The target was DNA-deoxyinosine glycosylase from Bacillota.

Target sequence: MNARHIKHPFPPVVDENCTILILGSVPSIKSVEQNFYYGHPQNRFWKVLSALYGEDFVSKDKEEKRKLLLAHHVALYDSVEECDILGSSDAHISNVIPADIEGIIKGTKISKIFCNGATSLKYFEKYHKNLTATLLPSTSPANASWTLDKLIESWKIILK

Starting nanobody, numbered sequentially along the chain: EVQLVESGGGLVQPGGSLRLSCAASGRTSGTITMGWFRQAPGKGRELVASIVVSRGLTYYPDSVEGRFTISRDNAKRMVYLQMNSLRAEDTAVYYCAALVMLSEDRYKKYWGQGTQVTVSS

This is the structural model for those sequences.
Amino acid sequence: MNARHIKHPFPPVVDENCTILILGSVPSIKSVEQNFYYGHPQNRFWKVLSALYGEDFVSKDKEEKRKLLLAHHVALYDSVEECDILGSSDAHISNVIPADIEGIIKGTKISKIFCNGATSLKYFEKYHKNLTATLLPSTSPANASWTLDKLIESWKIILK
Amino acid sequence: EVQLVESGGGLVQPGGSLRLSCAASGRTSGTITMGWFRQAPGKGRELVASIVVSRGLTYYPDSVEGRFTISRDNAKRMVYLQMNSLRAEDTAVYYCAALVMLSEDRYKKYWGQGTQVTVSS
């Protein structure tokens, strides 16, 4: 049985003026390699945000992306802080330490939490019974039936 | 290269209306989103209206929703902002912007020069 330990390798994007929080599940291998969120080139997250905010996130480096997110009062993190992954599939996660979502939102203006994909929502709901989040269709390339236009249409609720 | 030129700004009394126009020229294929931003003195630029070209999806922040309407005329390569029920806090320089996909992994945002809107009695 091959288990790999994952601990979230970079801090949340957040400041006191953030109004929403968007959560993934665990950082992908590409995100860990790039030390920033949604690093897989086929992930549509940055294209979706670019379209919705009319901002060029796609061409920016991580520091510029962080600045743009905060300028729009958008916080980012993941639902899982630390875990073991069995085999090659994220479907077999064990020994989960949940992210301190309550700590992240404390002292901010965050009033809405969104989960990018069902796995994010699963772990959010398991560990944060006193908070609610809205499920969004996953921007992951694995969610191939959701075209960019469909994602933009569903994700528009983050602007309200 | 995309060039954006705004017009229609001016002085208006509270409760009045203005219509801003934005003429787009150059290589406008690949445009994803058109929008209007504004910048009041001492503040950063803020989005006040956007339209996603492919589906006509519009967005307005709460501060202008119900009062401002963005629209687009593809044949004329024009984007408009209809501003109704104007208030003193709407005073700002208004900028047209276009987000253009140059390639699958390269986007660029273009700005107009801005047009002044002043709401004053």

All structures and binding effects described here were computed, and would have to be confirmed by experiment.

The first candidate placed isoleucine at the binder's Leu57 and methionine at both Tyr59 and Leu99. On the target, Leu57 had rested against Ile152 and Lys156, Tyr59 against Leu159, and Leu99 against Ser50, Glu55 and Asp56. The combination was expected to hurt greatly. No reliable binding arrangement emerged, so the loss could not be traced to one substitution, and the starting design remained the baseline.

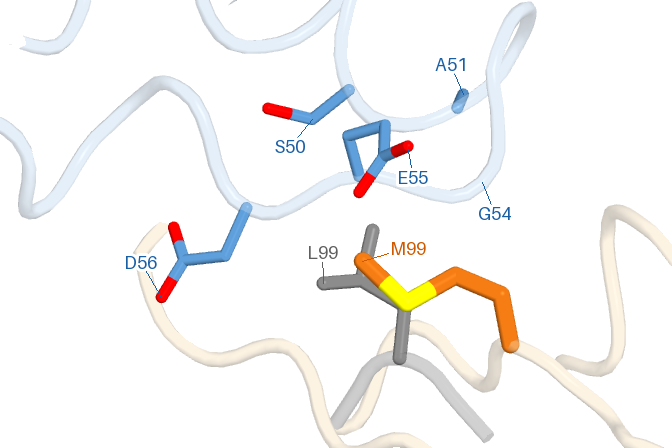
Methionine in place of Leu99 near target Ser50, Glu55 and Asp56, with the old side chain gray, the new one orange and target residues blue. Each close-up shows one of several predicted models, with close polar atoms joined by dashes; the text counts only contacts that most of the models share.

Next came leucine in place of Tyr107, a CDR3 residue that lay across target Ser50, Asp56 and Val58 and formed a backbone hydrogen bond with target Ser59. The modelled interaction got weaker. Leucine kept only the Val58 contact, and the salt bridge from binder Glu104 to target Lys47 also disappeared. The smaller side chain probably could not span the surface that the ring had covered.

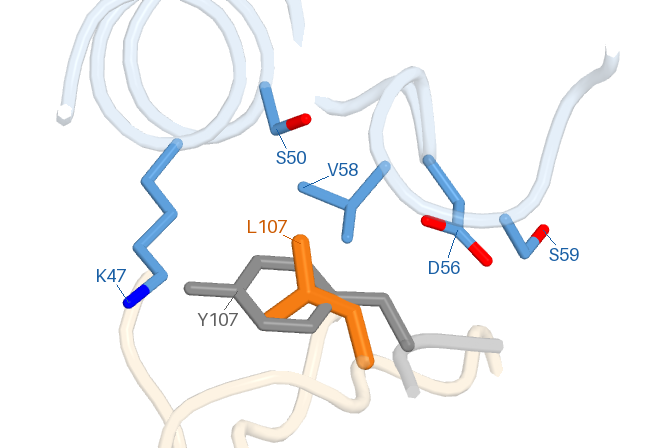
Leucine in place of Tyr107, with target Ser50, Asp56, Val58 and Ser59.

In CDR1, isoleucine was tried in place of Thr33, which hydrogen-bonded to the backbone of target Ala51 and touched Gly54. This was expected to hurt badly, and the binder could no longer be placed with confidence. Isoleucine shares threonine's branched shape but lacks its hydroxyl, so it may have given up a hydrogen bond without offering useful packing in return.

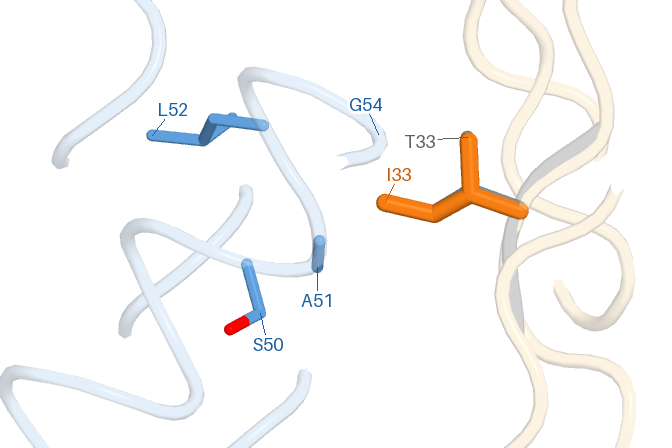
Isoleucine in place of Thr33, laid onto the earlier pose beside target Ala51 and Gly54.

Another candidate carried tryptophan in place of Leu99, the CDR3 residue seated against target Ser50, Glu55 and Asp56. The modelled interaction became far weaker, with no dependable pose. The large, rigid indole was plausibly too bulky for the space beside this target loop.

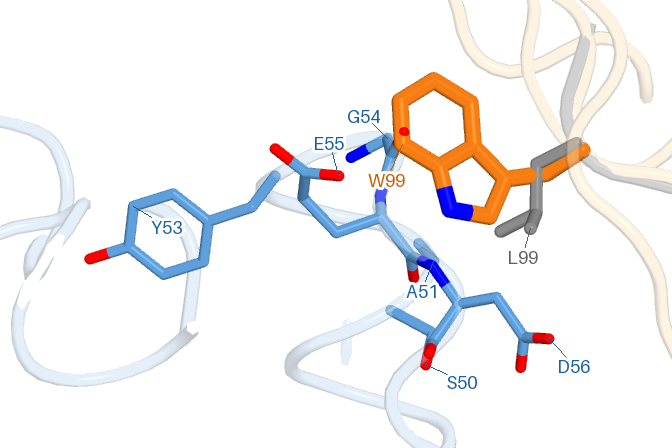
Tryptophan in place of Leu99, overlaid on the earlier pose near target Ser50, Glu55 and Asp56.

Serine was then put in place of Tyr59, whose CDR2 side chain leaned on target Leu159. The substitution was expected to help, and it entered the baseline. Serine only grazed target Lys156 and Leu159, but the binder's Leu47 now met target Tyr53, and its Lys109 packed against target Glu55. Removing the ring may have let the binder settle differently, since serine's own contacts did not explain the gain.

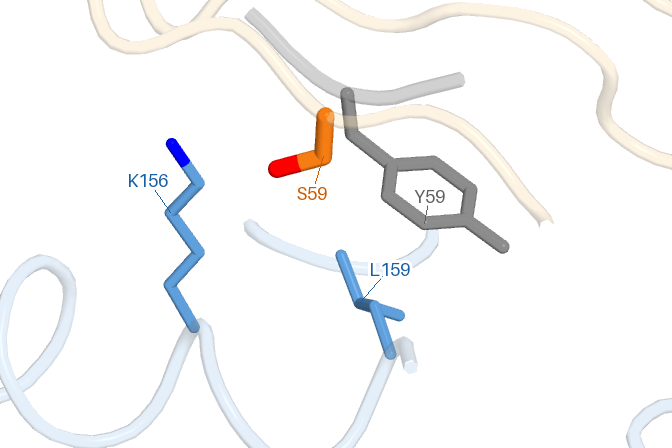
Serine in place of Tyr59, with target Lys156 and Leu159.

The following candidate combined isoleucine in place of Ser54, aspartate in place of Gly56 and tyrosine in place of Ser59, all in CDR2. Ser54 had hydrogen-bonded to target Asp149, Gly56 had no lasting partner, and Ser59 skimmed target Lys156 and Leu159. Together they weakened the modelled interaction and were discarded. Ile54 touched Asp149 without a hydrogen bond, the new aspartate found no partner, and Tyr59 regained Leu159. Binder Arg55 shifted from Asp149 to a salt bridge with target Glu153, while Leu47 and Leu57 lost target Tyr53 and Ile152, respectively. Setting a nonpolar group against a carboxylate was one plausible cost.

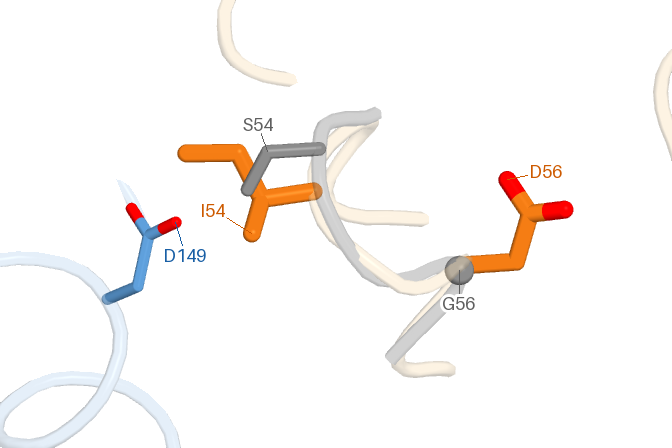
Isoleucine in place of Ser54 and aspartate in place of Gly56, with target Asp149.

Aspartate in place of Gly56 was also tested with tryptophan in place of Thr33 and isoleucine in place of Leu57. Gly56 lacked a steady contact, Thr33 engaged target Ala51 and Gly54, and Leu57 lay along target Ile152, Glu153 and Lys156. The modelled interaction grew stronger, and all three joined the baseline. Trp33 covered target Tyr53 and Gly54, Ile57 kept Ile152 and Lys156, and the aspartate again had no partner. Binder Val52 gained target Ala51 and Leu52, although Tyr107 lost its backbone hydrogen bond and Leu47 and Arg55 each lost a contact. Broad aromatic packing may have repaid the loss of threonine's hydrogen bond, but no substitution could be credited alone.

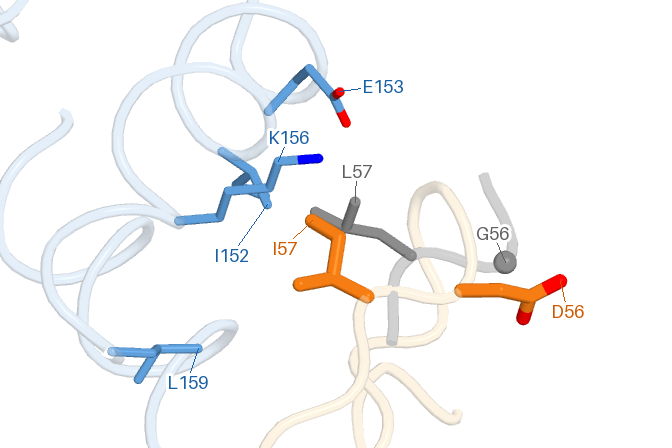
Isoleucine in place of Leu57 and aspartate in place of Gly56, with target Ile152, Glu153, Lys156 and Leu159.

Isoleucine was next introduced in place of Thr31, a CDR1 residue with no persistent target contact. The modelled interaction was essentially unchanged, and the baseline stood. Although binder Ile57 slipped off target Ile152, the new side chain reached nothing, which probably explained its indifference.

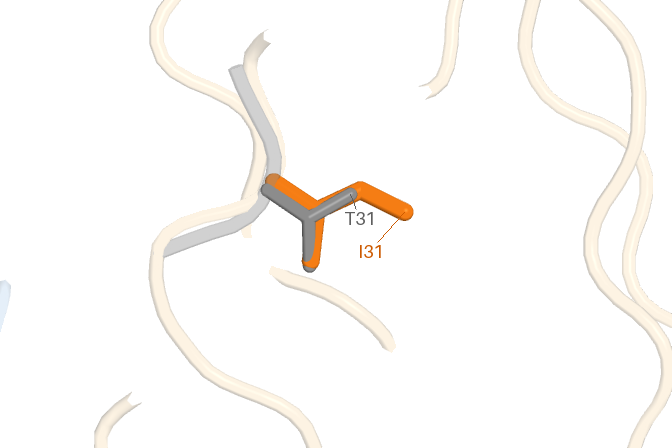
Isoleucine in place of Thr31, with no target residue near enough to be drawn.

A further candidate had leucine in place of Val52, the CDR2 residue nestled against target Ala51 and Leu52. It was expected to hurt severely. The leucine kept Ala51 but traded target Leu52 for Ile152, displacing binder Ile57 from that contact, and the hydrogen bond from Ser54 to target Asp149 vanished. One extra carbon and a different branch point apparently disturbed a close fit.

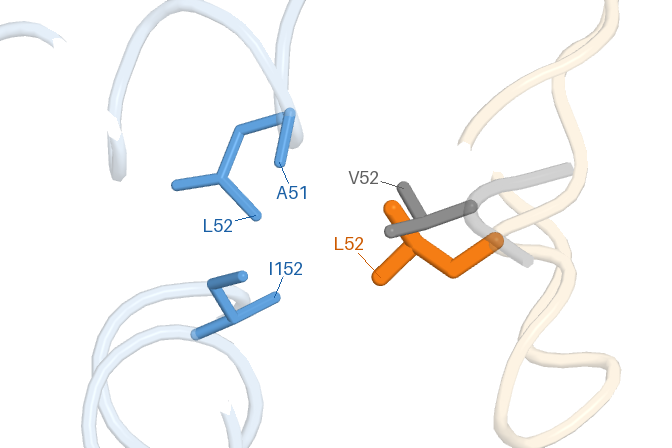
Leucine in place of Val52, with target Ala51, Leu52 and Ile152.

CDR2 then received proline in place of Ser54, lysine in place of Arg55 and threonine in place of Ser59. Ser54 had bonded to target Asp149, Arg55 had brushed Asp149 and Glu153, and Ser59 now touched Leu159. The set was expected to hurt and was not kept. Pro54 had no steady contact, Lys55 only skimmed Glu153, and Thr59 retained Leu159. Binder Val52 lost its packing and Ile57 left target Ile152, while CDR3 gained contacts with target Lys47. Proline's inability to donate a hydrogen bond, and its constraint on the loop, may have contributed.

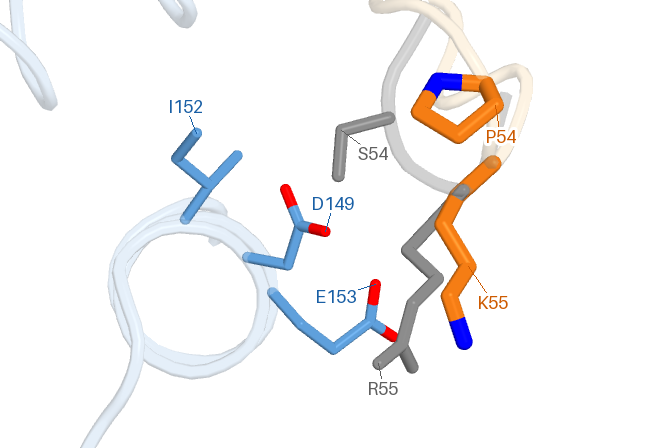
Lysine in place of Arg55 and proline in place of Ser54, with target Asp149, Ile152 and Glu153.

Asparagine in place of both Ser59 and Leu99 was examined together with phenylalanine in place of Tyr107. On the target, Ser59's partner had been Leu159, Leu99 had touched Ser50 and the stretch from Gly54 to Asp56, and Tyr107 had covered Ser50, Asp56 and Val58. The modelled interaction weakened sharply, leaving no trustworthy pose. Position 99 was a suspect, because every replacement there had accompanied this result, but the other substitutions could not be cleared.

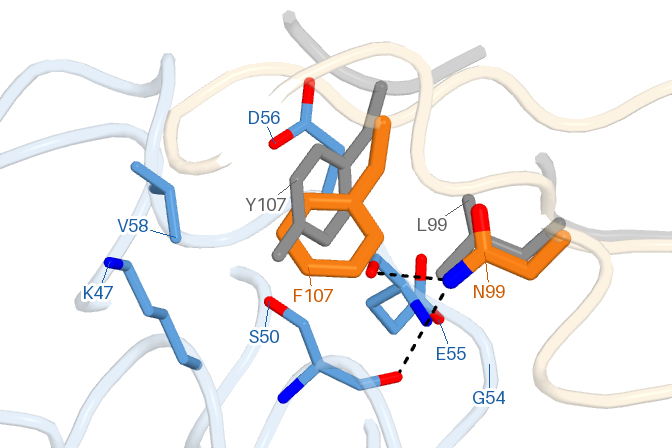
Phenylalanine in place of Tyr107 and asparagine in place of Leu99, with target Ser50, Gly54, Glu55, Asp56 and Val58.

Tyrosine in place of the binder's Ser59, which touched target Leu159, was then tested alone. The modelled interaction got stronger, and this candidate became the baseline. The ring reached both Leu159 and Lys160 at the end of the target chain. Because the opposite exchange had been favorable earlier, tyrosine's value seemed to depend on its surroundings, which now included Trp33, Asp56 and Ile57 on the binder.

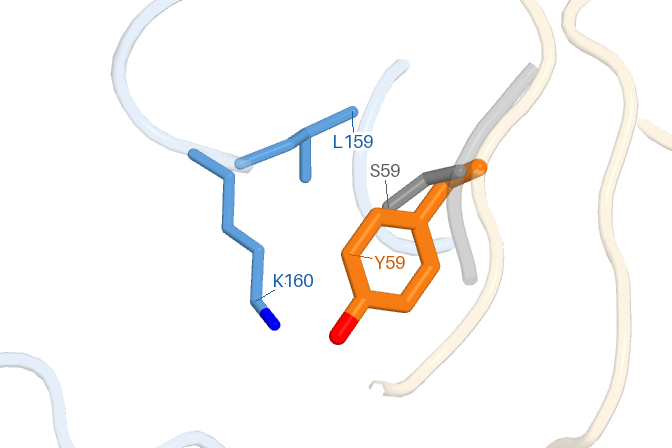
Tyrosine in place of Ser59, with target Leu159 and Lys160.

In CDR3, asparagine was put in place of Asp105, which only grazed target Val58 and Ser59. This was expected neither to help nor to hurt, so aspartate stayed. Asparagine brushed the same residues and target Lys47, suggesting that the charge mattered little at this edge of the interface.

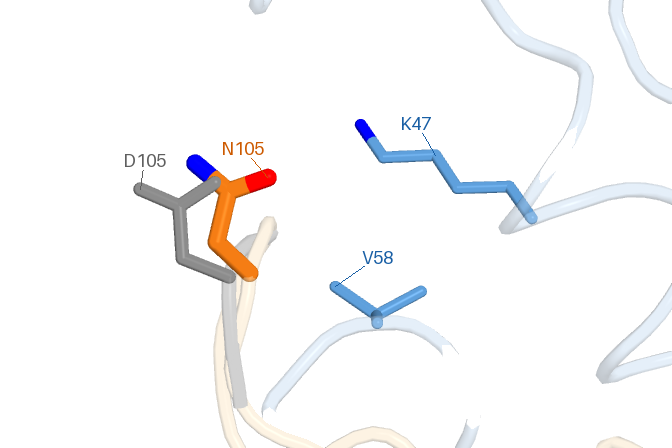
Asparagine in place of Asp105, with target Lys47 and Val58.

Another candidate brought glutamine in place of Ile32 and tyrosine in place of both Trp33 and Ile57. The old residues had rested, in that order, on target Ala51, on Tyr53 and Gly54, and on Lys156. The modelled interaction became much weaker. Yet all those contacts survived, Tyr33 added target Leu52, Tyr57 added Leu159 and Lys160, and CDR3 engaged target Lys47 more extensively. The contacts did not explain the loss, and showed that touching more of the target need not mean fitting it better.

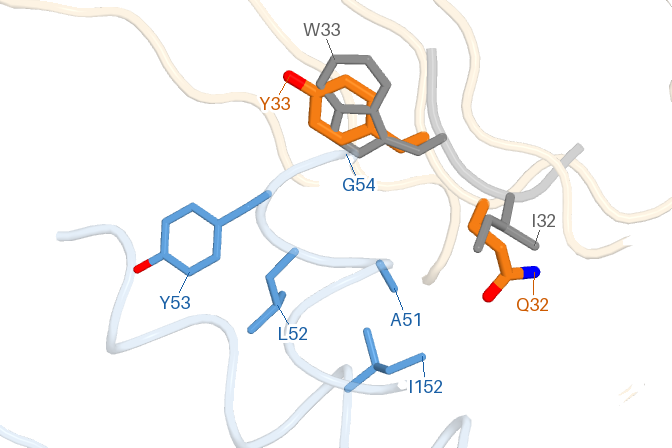
Tyrosine in place of Trp33 and glutamine in place of Ile32, with target Ala51, Leu52, Tyr53 and Gly54.

Isoleucine in place of Trp33 was combined with methionine in place of both Ile57 and Asp105. Trp33 had covered target Tyr53 and Gly54, Ile57 had met Lys156, and Asp105 had skimmed target Val58 and Ser59. These substitutions were expected to hurt greatly, and no credible pose was found. Isoleucine at position 33 had given the same result alone, making it a likely contributor.

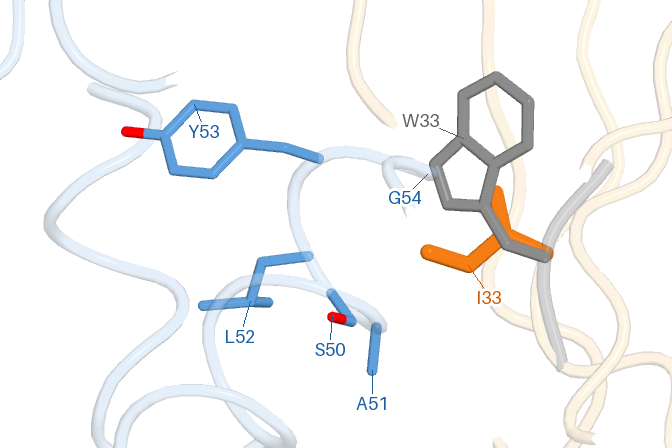
Isoleucine in place of Trp33, laid onto the earlier pose near target Tyr53 and Gly54.

Tyrosine in place of Trp33 was also tried with leucine in place of both Val52 and Glu104. Trp33 had lain on target Tyr53 and Gly54, Val52 on target Ala51 and Leu52, and Glu104 had formed a salt bridge with target Lys47. The modelled interaction was far weaker, and its geometry was uncertain. Leucine at position 52 had already been unfavorable alone, and removing the charge pair may have compounded the damage.

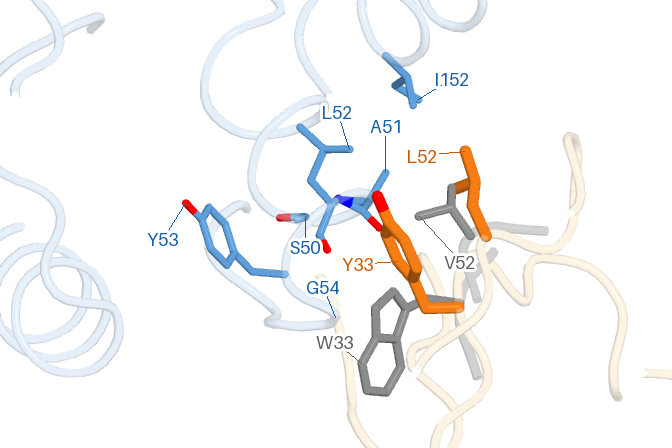
Tyrosine in place of Trp33 and leucine in place of Val52, overlaid on the earlier pose near target Ala51, Leu52, Tyr53 and Gly54.

The best design overall was therefore the baseline with Tyr59 restored. It differed from the start by tryptophan in place of Thr33, aspartate in place of Gly56 and isoleucine in place of Leu57. Its interface was modelled with confidence, and its predicted interaction was far stronger.

Final sequence: EVQLVESGGGLVQPGGSLRLSCAASGRTSGTIWMGWFRQAPGKGRELVASIVVSRDITYYPDSVEGRFTISRDNAKRMVYLQMNSLRAEDTAVYYCAALVMLSEDRYKKYWGQGTQVTVSS

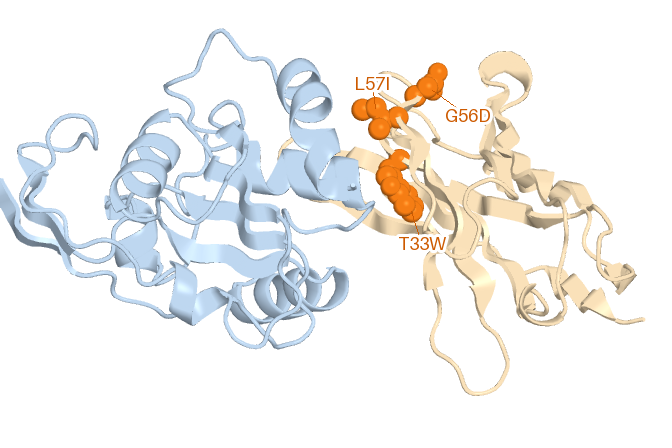
The whole final complex, with the target pale blue, the binder pale orange and the side chains differing from the start as orange spheres.

Against this target, the predictions favored closely fitted nonpolar and aromatic side chains along the surface from Ser50 to Val58. The binder presented Ile32 and a compact Val52 to target Ala51, a broad Trp33 to Tyr53 and Gly54, and Leu99 and the Tyr107 ring to Ser50 and the adjoining loop. Near the target's C-terminus, the preferred design set Ile57 against Lys156 and Tyr59 against Leu159 and Lys160, although the tyrosine's benefit depended on context.

Polar partners completed the modelled interface, though none was tested alone: a hydrogen-bond donor at binder position 54 for target Asp149, acidic Glu104 and framework Asp62 for target Lys47 and Lys160, and basic Lys109 for target Glu55 and the Gly54 backbone. The single substitutions at binder positions 31 and 105 made little difference. The predictions argued against enlarging Val52 or Leu99, placing isoleucine at position 33, or trading the Tyr107 ring for leucine and, less certainly, against removing the hydroxyl of Ser54.